Designing a minibinder against a GCR1-like domain protein from Boletales

The site on this target, a transcription activator GCR1-like domain-containing protein from Boletales, poses a problem of mixed chemistry. Tryptophans and leucines lie close to arginines, a lysine, an aspartate and exposed loop backbone, so a binder has to cover greasy surface without stranding the polar groups beside it. All structures here are computed, and every effect on binding comes from calculation rather than experiment.

Target sequence: MVTMSINSELPDTSTHCRDTSPSALLLFPLPVMDPSPPGADRCACHCNPNFWDWRVERLQKHGWELVCGELLPIYAFQPVTRITEIWDEHAAGLNGYLAVRDLDERWQARWRRNVNTLRTENCQRKKVAALVKTLTRKPNWSVNLALQFLRDKYETHPDFKKPRTFCDYLQKGGGSSMKDVLIVAQNYP

Starting binder, 89 residues: NGSSEERRRASRRRLRRYARDIREIRADVERANLSPSNRRMAEQLLAMAEDMIPDLEKAIDAGKEDIAEQIEEEIRAAIKLLREALAAA

Backbone model:
Amino acid sequence: MVTMSINSELPDTSTHCRDTSPSALLLFPLPVMDPSPPGADRCACHCNPNFWDWRVERLQKHGWELVCGELLPIYAFQPVTRITEIWDEHAAGLNGYLAVRDLDERWQARWRRNVNTLRTENCQRKKVAALVKTLTRKPNWSVNLALQFLRDKYETHPDFKKPRTFCDYLQKGGGSSMKDVLIVAQNYP
Amino acid sequence: NGSSEERRRASRRRLRRYARDIREIRADVERANLSPSNRRMAEQLLAMAEDMIPDLEKAIDAGKEDIAEQIEEEIRAAIKLLREALAAA
């Protein structure tokens, strides 16, 4: 008997508006005596190019969305070619985006909304941030020393030319790979 | 009528209060020891809030109470985030 193994990694099924982008947009209810554009207040999404498109554009111009009465930052993970750039993204932010550490502190999981690509990439990249934090708990280890260790031992290694490969490695064995990195760090001058 | 004019005067008082609060917050941000990332956030929020002030004034002057209320919600949300960022500094 052949057992069919279907691995259903479903996208995040949390719903804002089923027919719209993942962001909930405020509709402006126009007063009855206001000669408003046609259909201005009937659409729950931004497919209606009315007065509310101007309001949404204003928020998005400054990098924000209003979601259920809360301002959330617009975020996109930046392309990275080195493991240590993942830390830079976490601690300082890349290309004008907010630092992921600040996003986590202020909005916890909410800054990812229910966007599957944000949640998946965050899960991967946070392993590197956690590793750097763990390394800095070692006596006399600074962030700079932790980053230099990663450059010397992992960024130069042919198996880890792509930062995603290193993130995957850190997940292996339920954390045994992380322990192996920490053992390598013990011998690092 | 007088009821409508009273609401409009109240809205203008709130507008002046928002503008004052934003000015005070900008001064506080300039003095605060914020991380570079939090400083970028604060500057983005201030720029956004400052852009909203003329929009609110126009909505009040046009008697568009529903539009004005929604702009006020956005201004208050920005001020709240800014104050939280300053308190954490």

The starting binder presents its second and third helices to the site. Its Met41, Leu45, Met48 and Leu81 gather around the target's Trp64, while its Ser37 and Arg40 hydrogen-bond to a target loop and several of its acidic side chains pair with target arginines and a lysine. Mutations are always in the binder, and each round is built on, and compared with, the running best.

Round 1. Leu81Phe gives a much poorer predicted binder. Leu81, on the third helix, rests against the target's Trp64 and Trp107. Phenylalanine keeps Trp107 and reaches Arg106 but loses Trp64, and a new contact between binder Ile71 and target Trp54 does not compensate. The rigid ring probably fits less well between the tryptophans than the branched leucine does. Leu81 stays.

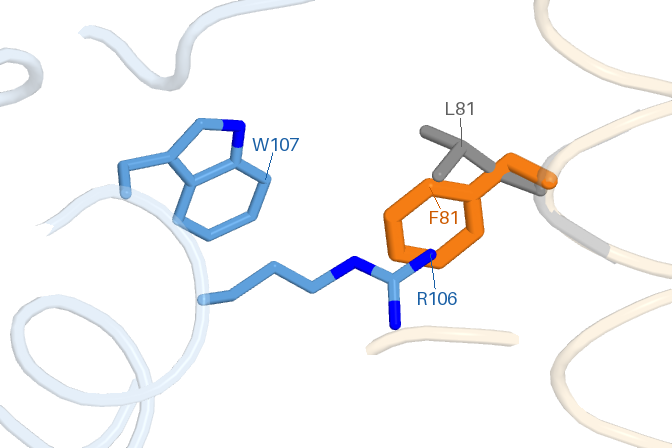
Leu81Phe beside target Arg106 and Trp107, with the old binder laid onto the new pose; in the close-ups the old side chain is gray, the new one orange and target residues blue. Throughout, dashed lines are the polar contacts of just the one model drawn; a bond that most other predictions lack is treated as absent in the text.

Round 2. Ser37Arg/Leu45Phe/Glu74Ser is strongly disfavored by the calculation, which finds no reliable placement for the binder. Beforehand, Ser37 hydrogen-bonds to the target's Ala99 backbone and Asp102, Leu45 lies against Trp64, and Glu74 touches Leu59 and forms salt bridges with Arg55 and Arg58. Crowding by the larger residues at 37 or 45 is plausible, but the mutations cannot be judged separately. None is kept.

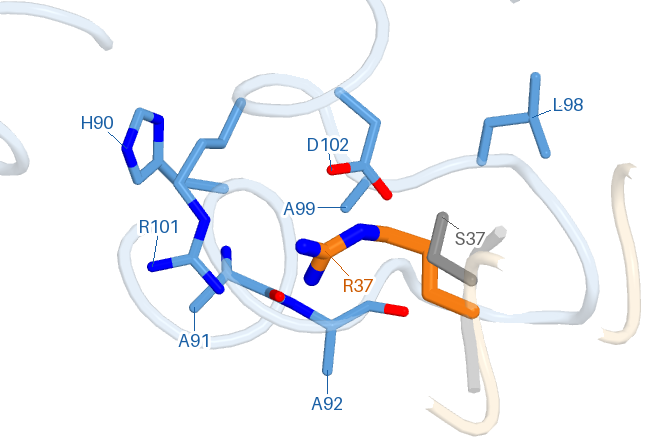
Ser37Arg, laid onto the earlier design's pose, near target Ala99, Arg101 and Asp102.

Round 3. With Ser37Val/Met52Glu/Gln70Tyr, predicted binding is about unchanged. Valine has no hydroxyl, so position 37 loses its hydrogen bonds and merely touches target Asp102. Glu52 adds a salt bridge to target Arg58, and Tyr70 keeps the hydrogen bond to Arg55 while spreading over Phe51, Trp54 and Leu66. As the binder shifts, its Arg40, Met41 and Met48 each give up some contact. Gains and losses may cancel, and the starting design remains the running best.

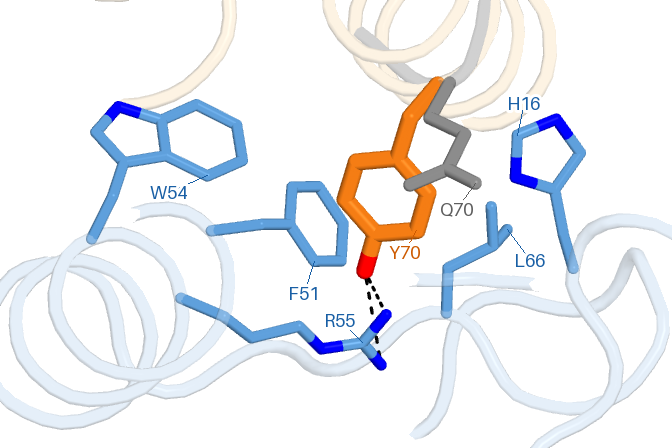
Gln70Tyr among target Phe51, Trp54, Arg55 and Leu66, with the old binder laid onto the new pose.

Round 4. Asn38Leu comes out ahead in the prediction. On the second helix, Asn38 only grazes the target's Asp102 and Arg106, whereas leucine settles against Asp102. The binder also moves, bringing its Glu73 onto target Leu66. Leucine offers an aspartate no polar partner, so the benefit more likely comes from closer packing, its greater preference for helices or the altered seating. Asn38Leu is carried forward.

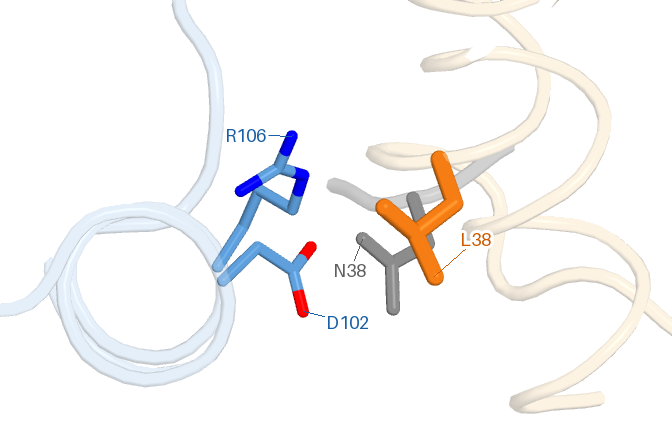
Asn38Leu next to target Asp102 and Arg106.

Round 5. Arg40Lys is expected to be a weaker binder. Arg40, on the second helix, lies over the target's Gly96 and hydrogen-bonds to the backbone of Ala92 and Tyr97. Lysine preserves the charge and the Gly96 contact but loses those bonds. This suggests that the loop needs the broad guanidinium group, which can donate to separate backbone carbonyls at once. Arg40 is retained.

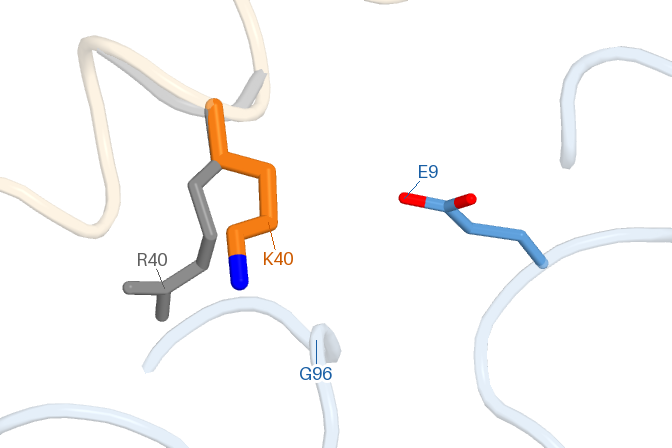
Arg40Lys with target Glu9 and Gly96, the old binder laid onto the new pose.

Round 6. Glu84Met makes predicted binding weaker. Glu84, on the third helix, forms a salt bridge with target Arg106 in the starting design but only brushes it in the running best, and methionine does the same. The binder shifts, and its Gln44 gains a hydrogen bond to the backbone of target His62. These contacts do not explain the decline, though an acid near Arg106 may help even at a distance. The mutation is dropped.

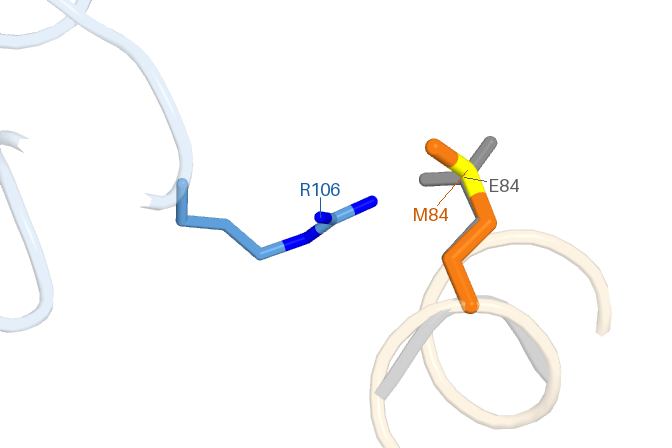
Glu84Met near target Arg106, with the old binder laid onto the new pose.

Round 7. Arg40Ala falls behind in the prediction. Alanine is too short to reach the target loop, so the Gly96 contact goes along with the backbone hydrogen bonds. Binder Gln44 again finds the backbone of target His62, without rescuing the design. Lysine and alanine both forfeit the bonds to target Ala92 and Tyr97, which points to these as arginine's main contribution. The running best is unchanged.

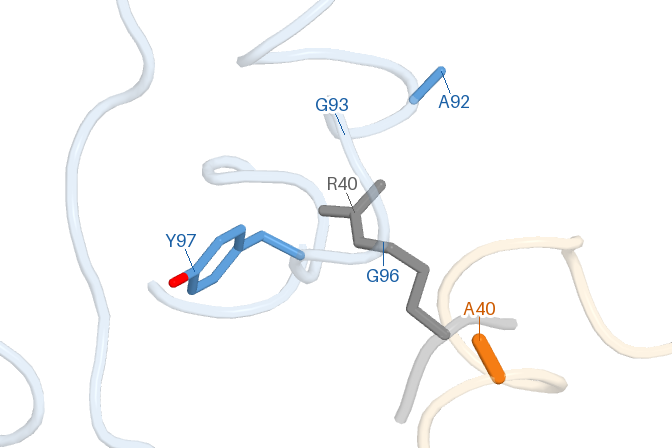
Arg40Ala facing target Ala92, Gly93, Gly96 and Tyr97.

Round 8. Leu38Lys/Met48Ser is expected to be a much weaker binder. Lys38 stays against target Asp102 and adds a salt bridge to Glu105. Met48, in the middle of the second helix, spans the target's Leu59, His62, Trp64 and Leu71, and serine reaches only His62. Uncovering this hydrophobic patch is the likelier cause, although the mutations are not tested apart. A new salt bridge between binder Asp51 and target Lys61 does not offset the loss, and both mutations are discarded.

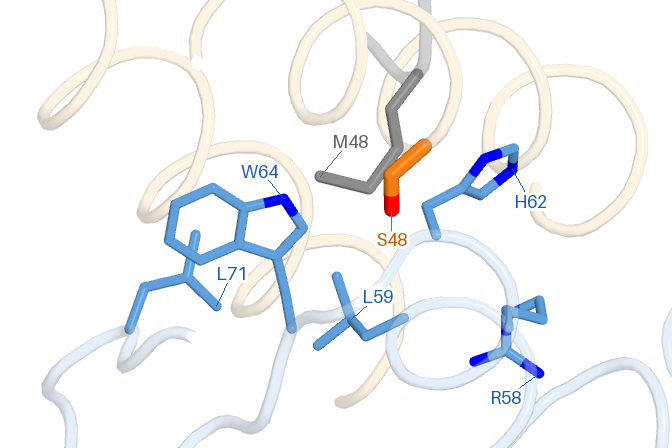
Met48Ser amid target Arg58, Leu59, His62, Trp64 and Leu71.

Round 9. Ser35Asn leaves the prediction essentially level. The position lies in the binder loop before the second helix, and either side chain only skims target Asp102. Exchanging small polar residues at this fringe appears to matter little, even though the binder moves. Ser35 stays.

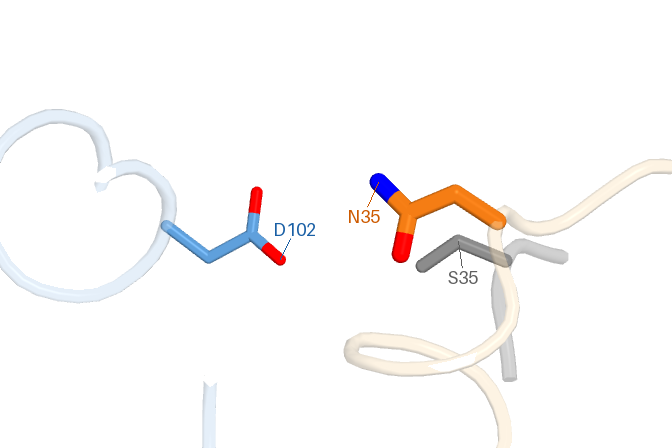
Ser35Asn near target Asp102.

Round 10. Ala62His/Glu74Ala is a far better predicted binder. Binder position 62 has no lasting contact with the target as either residue. In the running best, Glu74 touches target Leu59 but no longer makes its original salt bridges, and Ala74 instead sits against Trp54. The binder reseats, with its Gln44 hydrogen-bonding to target Trp64 and the His62 backbone and its Asp51 meeting Arg58, while its Met48 leaves Leu59. Replacing an unpaired charge with a methyl group beside hydrophobic residues could explain the gain, but an indirect effect of position 62 cannot be excluded. Both mutations join the running best.

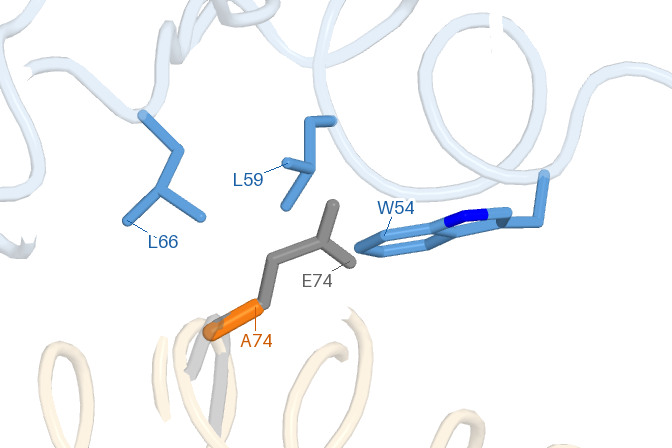
Glu74Ala by target Trp54, Leu59 and Leu66, with the old binder laid onto the new pose.

Round 11. For Met41Arg/Ile67Tyr/Gln70Met, predicted binding is far weaker, and no trustworthy complex emerges. In the running best, Met41 nestles against target Trp64 and Leu98, Ile67 is only just within reach of Trp54, and Gln70 touches Trp54 and hydrogen-bonds to Arg55. Forcing a charge into the hydrophobic place of Met41 is a reasonable suspect, though the added bulk at 67 and the loss of the amide at 70 may contribute. All are set aside.

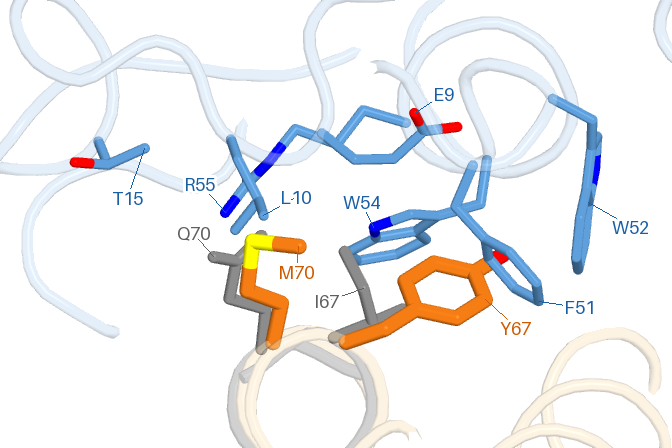
Ile67Tyr/Gln70Met, laid onto the earlier design's pose, near target Phe51, Trp52, Trp54 and Arg55.

Round 12. Leu45Phe/Glu73Ser/Ala74Gly comes out far behind in the prediction, with the binder's position left uncertain. The mutations alter Leu45 against target Trp64, shorten Glu73, which touches Leu66 and hydrogen-bonds to the Gly69 backbone, and remove the methyl that meets Trp54. Glycine may also loosen the third helix. Leu45Phe is shared with round 2, which casts suspicion on it without isolating it. Nothing is carried forward.

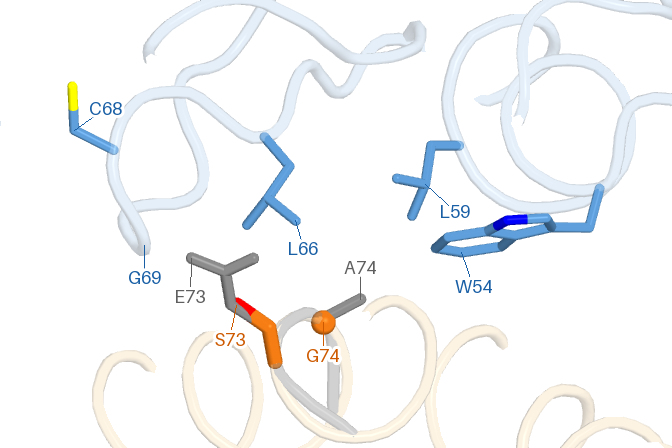
Glu73Ser/Ala74Gly, laid onto the earlier design's pose, near target Trp54, Leu59, Leu66 and Gly69.

Round 13. Glu73Ile is neither favored nor disfavored by the calculation. Isoleucine keeps the contacts with target Leu66 and Gly69 but cannot make the side-chain hydrogen bond to the Gly69 backbone. That bond seems dispensable, or else is repaid by a more hydrophobic neighbor for Leu66. Glu73 remains.

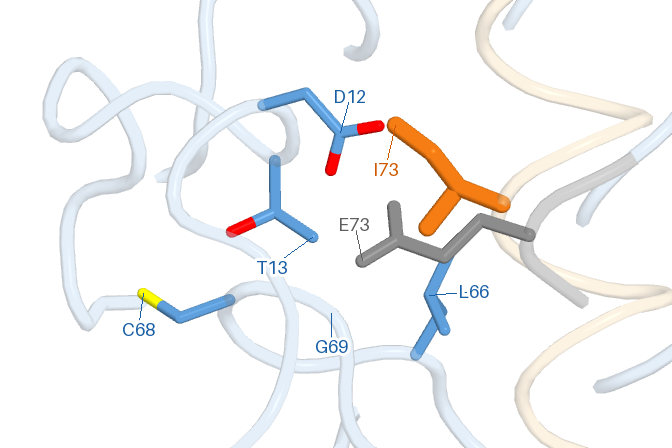
Glu73Ile alongside target Leu66, Cys68 and Gly69.

Round 14. Leu38Phe/His62Pro/Lys64Arg yields a poorer predicted binder. Phe38 loses the contact that leucine makes with target Asp102, while binder positions 62 and 64 stay clear of the target before and after. As the binder shifts, its Met48 regains target Leu59 and its Met52 loses it. The lost contact at 38 could be responsible, as could a proline disturbing the end of the second helix. The running best stands.

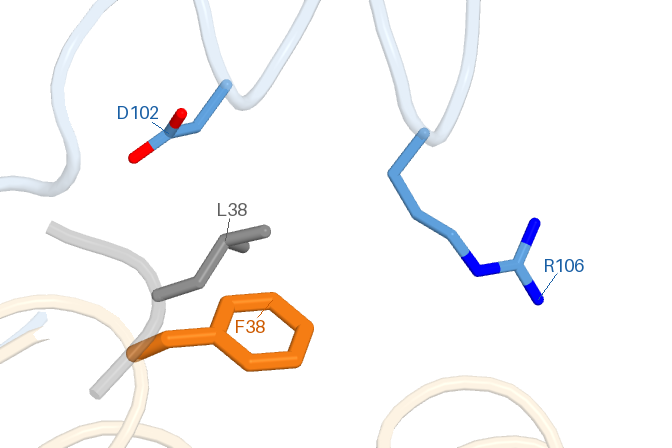
Leu38Phe near target Asp102 and Arg106.

Round 15. Lys58Met makes no appreciable difference to predicted binding. Neither side chain at this second-helix position holds a contact with the target, so the interface is probably indifferent to the lost charge. The binder keeps Lys58.

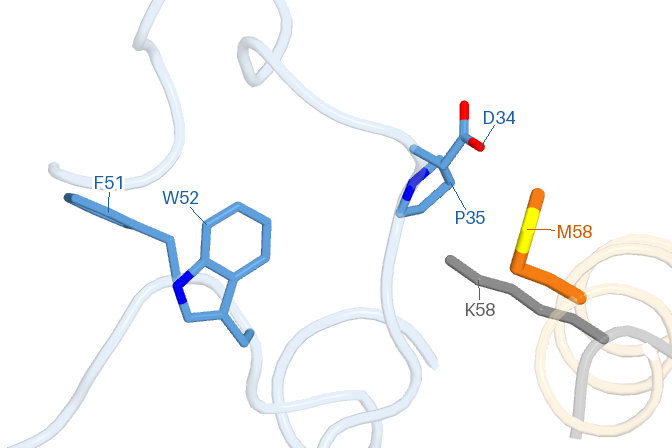
Lys58Met with target Asp34, Pro35, Phe51 and Trp52.

Round 16. Gln44Ser/Asp51Glu/Ala85Val is favored by the calculation. Ser44 keeps the hydrogen bonds that glutamine makes to target Trp64 and the His62 backbone. Where Asp51 simply leans on target Arg58, the longer Glu51 forms salt bridges with Arg58 and Lys61 and hydrogen-bonds to His62. Val85 loses alanine's faint contact with target Arg106. In the adjusted pose, binder Met41 reaches target Trp107 and binder Met48 reaches Arg58 and Leu59, while Glu73 gives up its hydrogen bond. The reach of Glu51 is an attractive explanation, but the gain belongs to the set, which is carried forward.

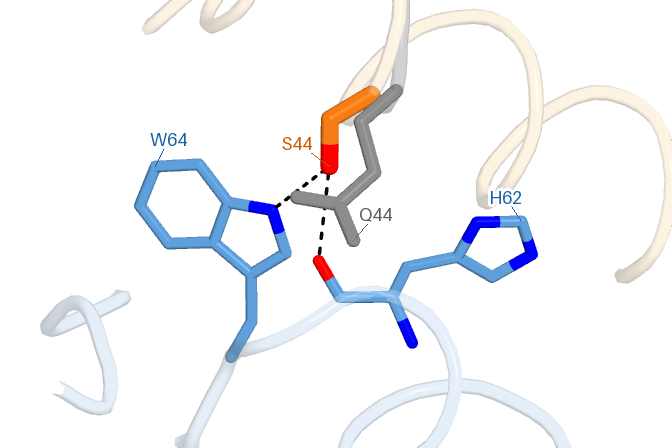
Gln44Ser facing target His62 and Trp64, with the old binder laid onto the new pose.

The overall best is the round 16 design, which carries Asn38Leu/Gln44Ser/Asp51Glu/Ala62His/Glu74Ala/Ala85Val. It is expected to be a much stronger binder than the starting design, and its interface is predicted with confidence.

Final binder: NGSSEERRRASRRRLRRYARDIREIRADVERANLSPSLRRMAESLLAMAEEMIPDLEKAIDHGKEDIAEQIEEAIRAAIKLLREVLAAA

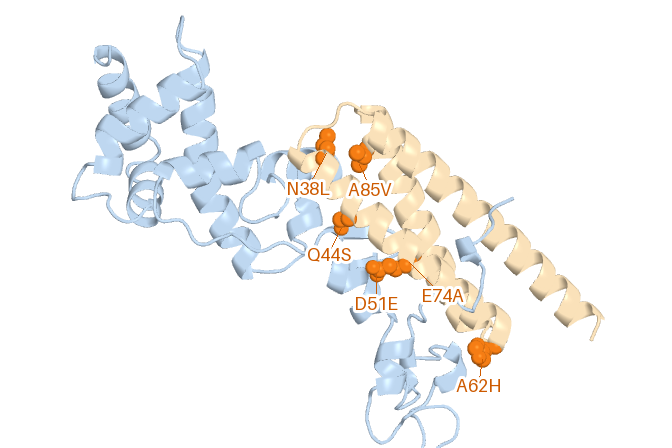
The final complex, with the target pale blue, the binder pale orange and the side chains that differ from the start shown as orange spheres.

The predictions favor a core of aliphatic side chains, with binder Met41, Leu45, Met48 and Leu81 around the target's Trp64 and its neighbors Leu59, Leu71, Leu98 and Trp107. At the target loop they favor arginine at binder position 40, for its backbone hydrogen bonds, accompanied by Ser37 and Leu38. The best design also has a hydrogen-bonding residue at 44, alanine at 74 against target Trp54, and glutamate at 51 reaching target Arg58 and Lys61, though each of the substitutions there arrives with other mutations. Binder Asp55 and Glu84 supply further acids for target Arg58 and Arg106. Binder positions 35, 58 and 73 tolerate the substitutions tried.

On single-mutation evidence, the predictions advise against phenylalanine at 81, lysine or alanine at 40, and methionine at 84. Less certainly, they advise against phenylalanine at 45, a charge at 41 and a small polar residue at 48. Overall they favor a snug hydrophobic center, bordered by polar side chains with the length and shape to reach their partners.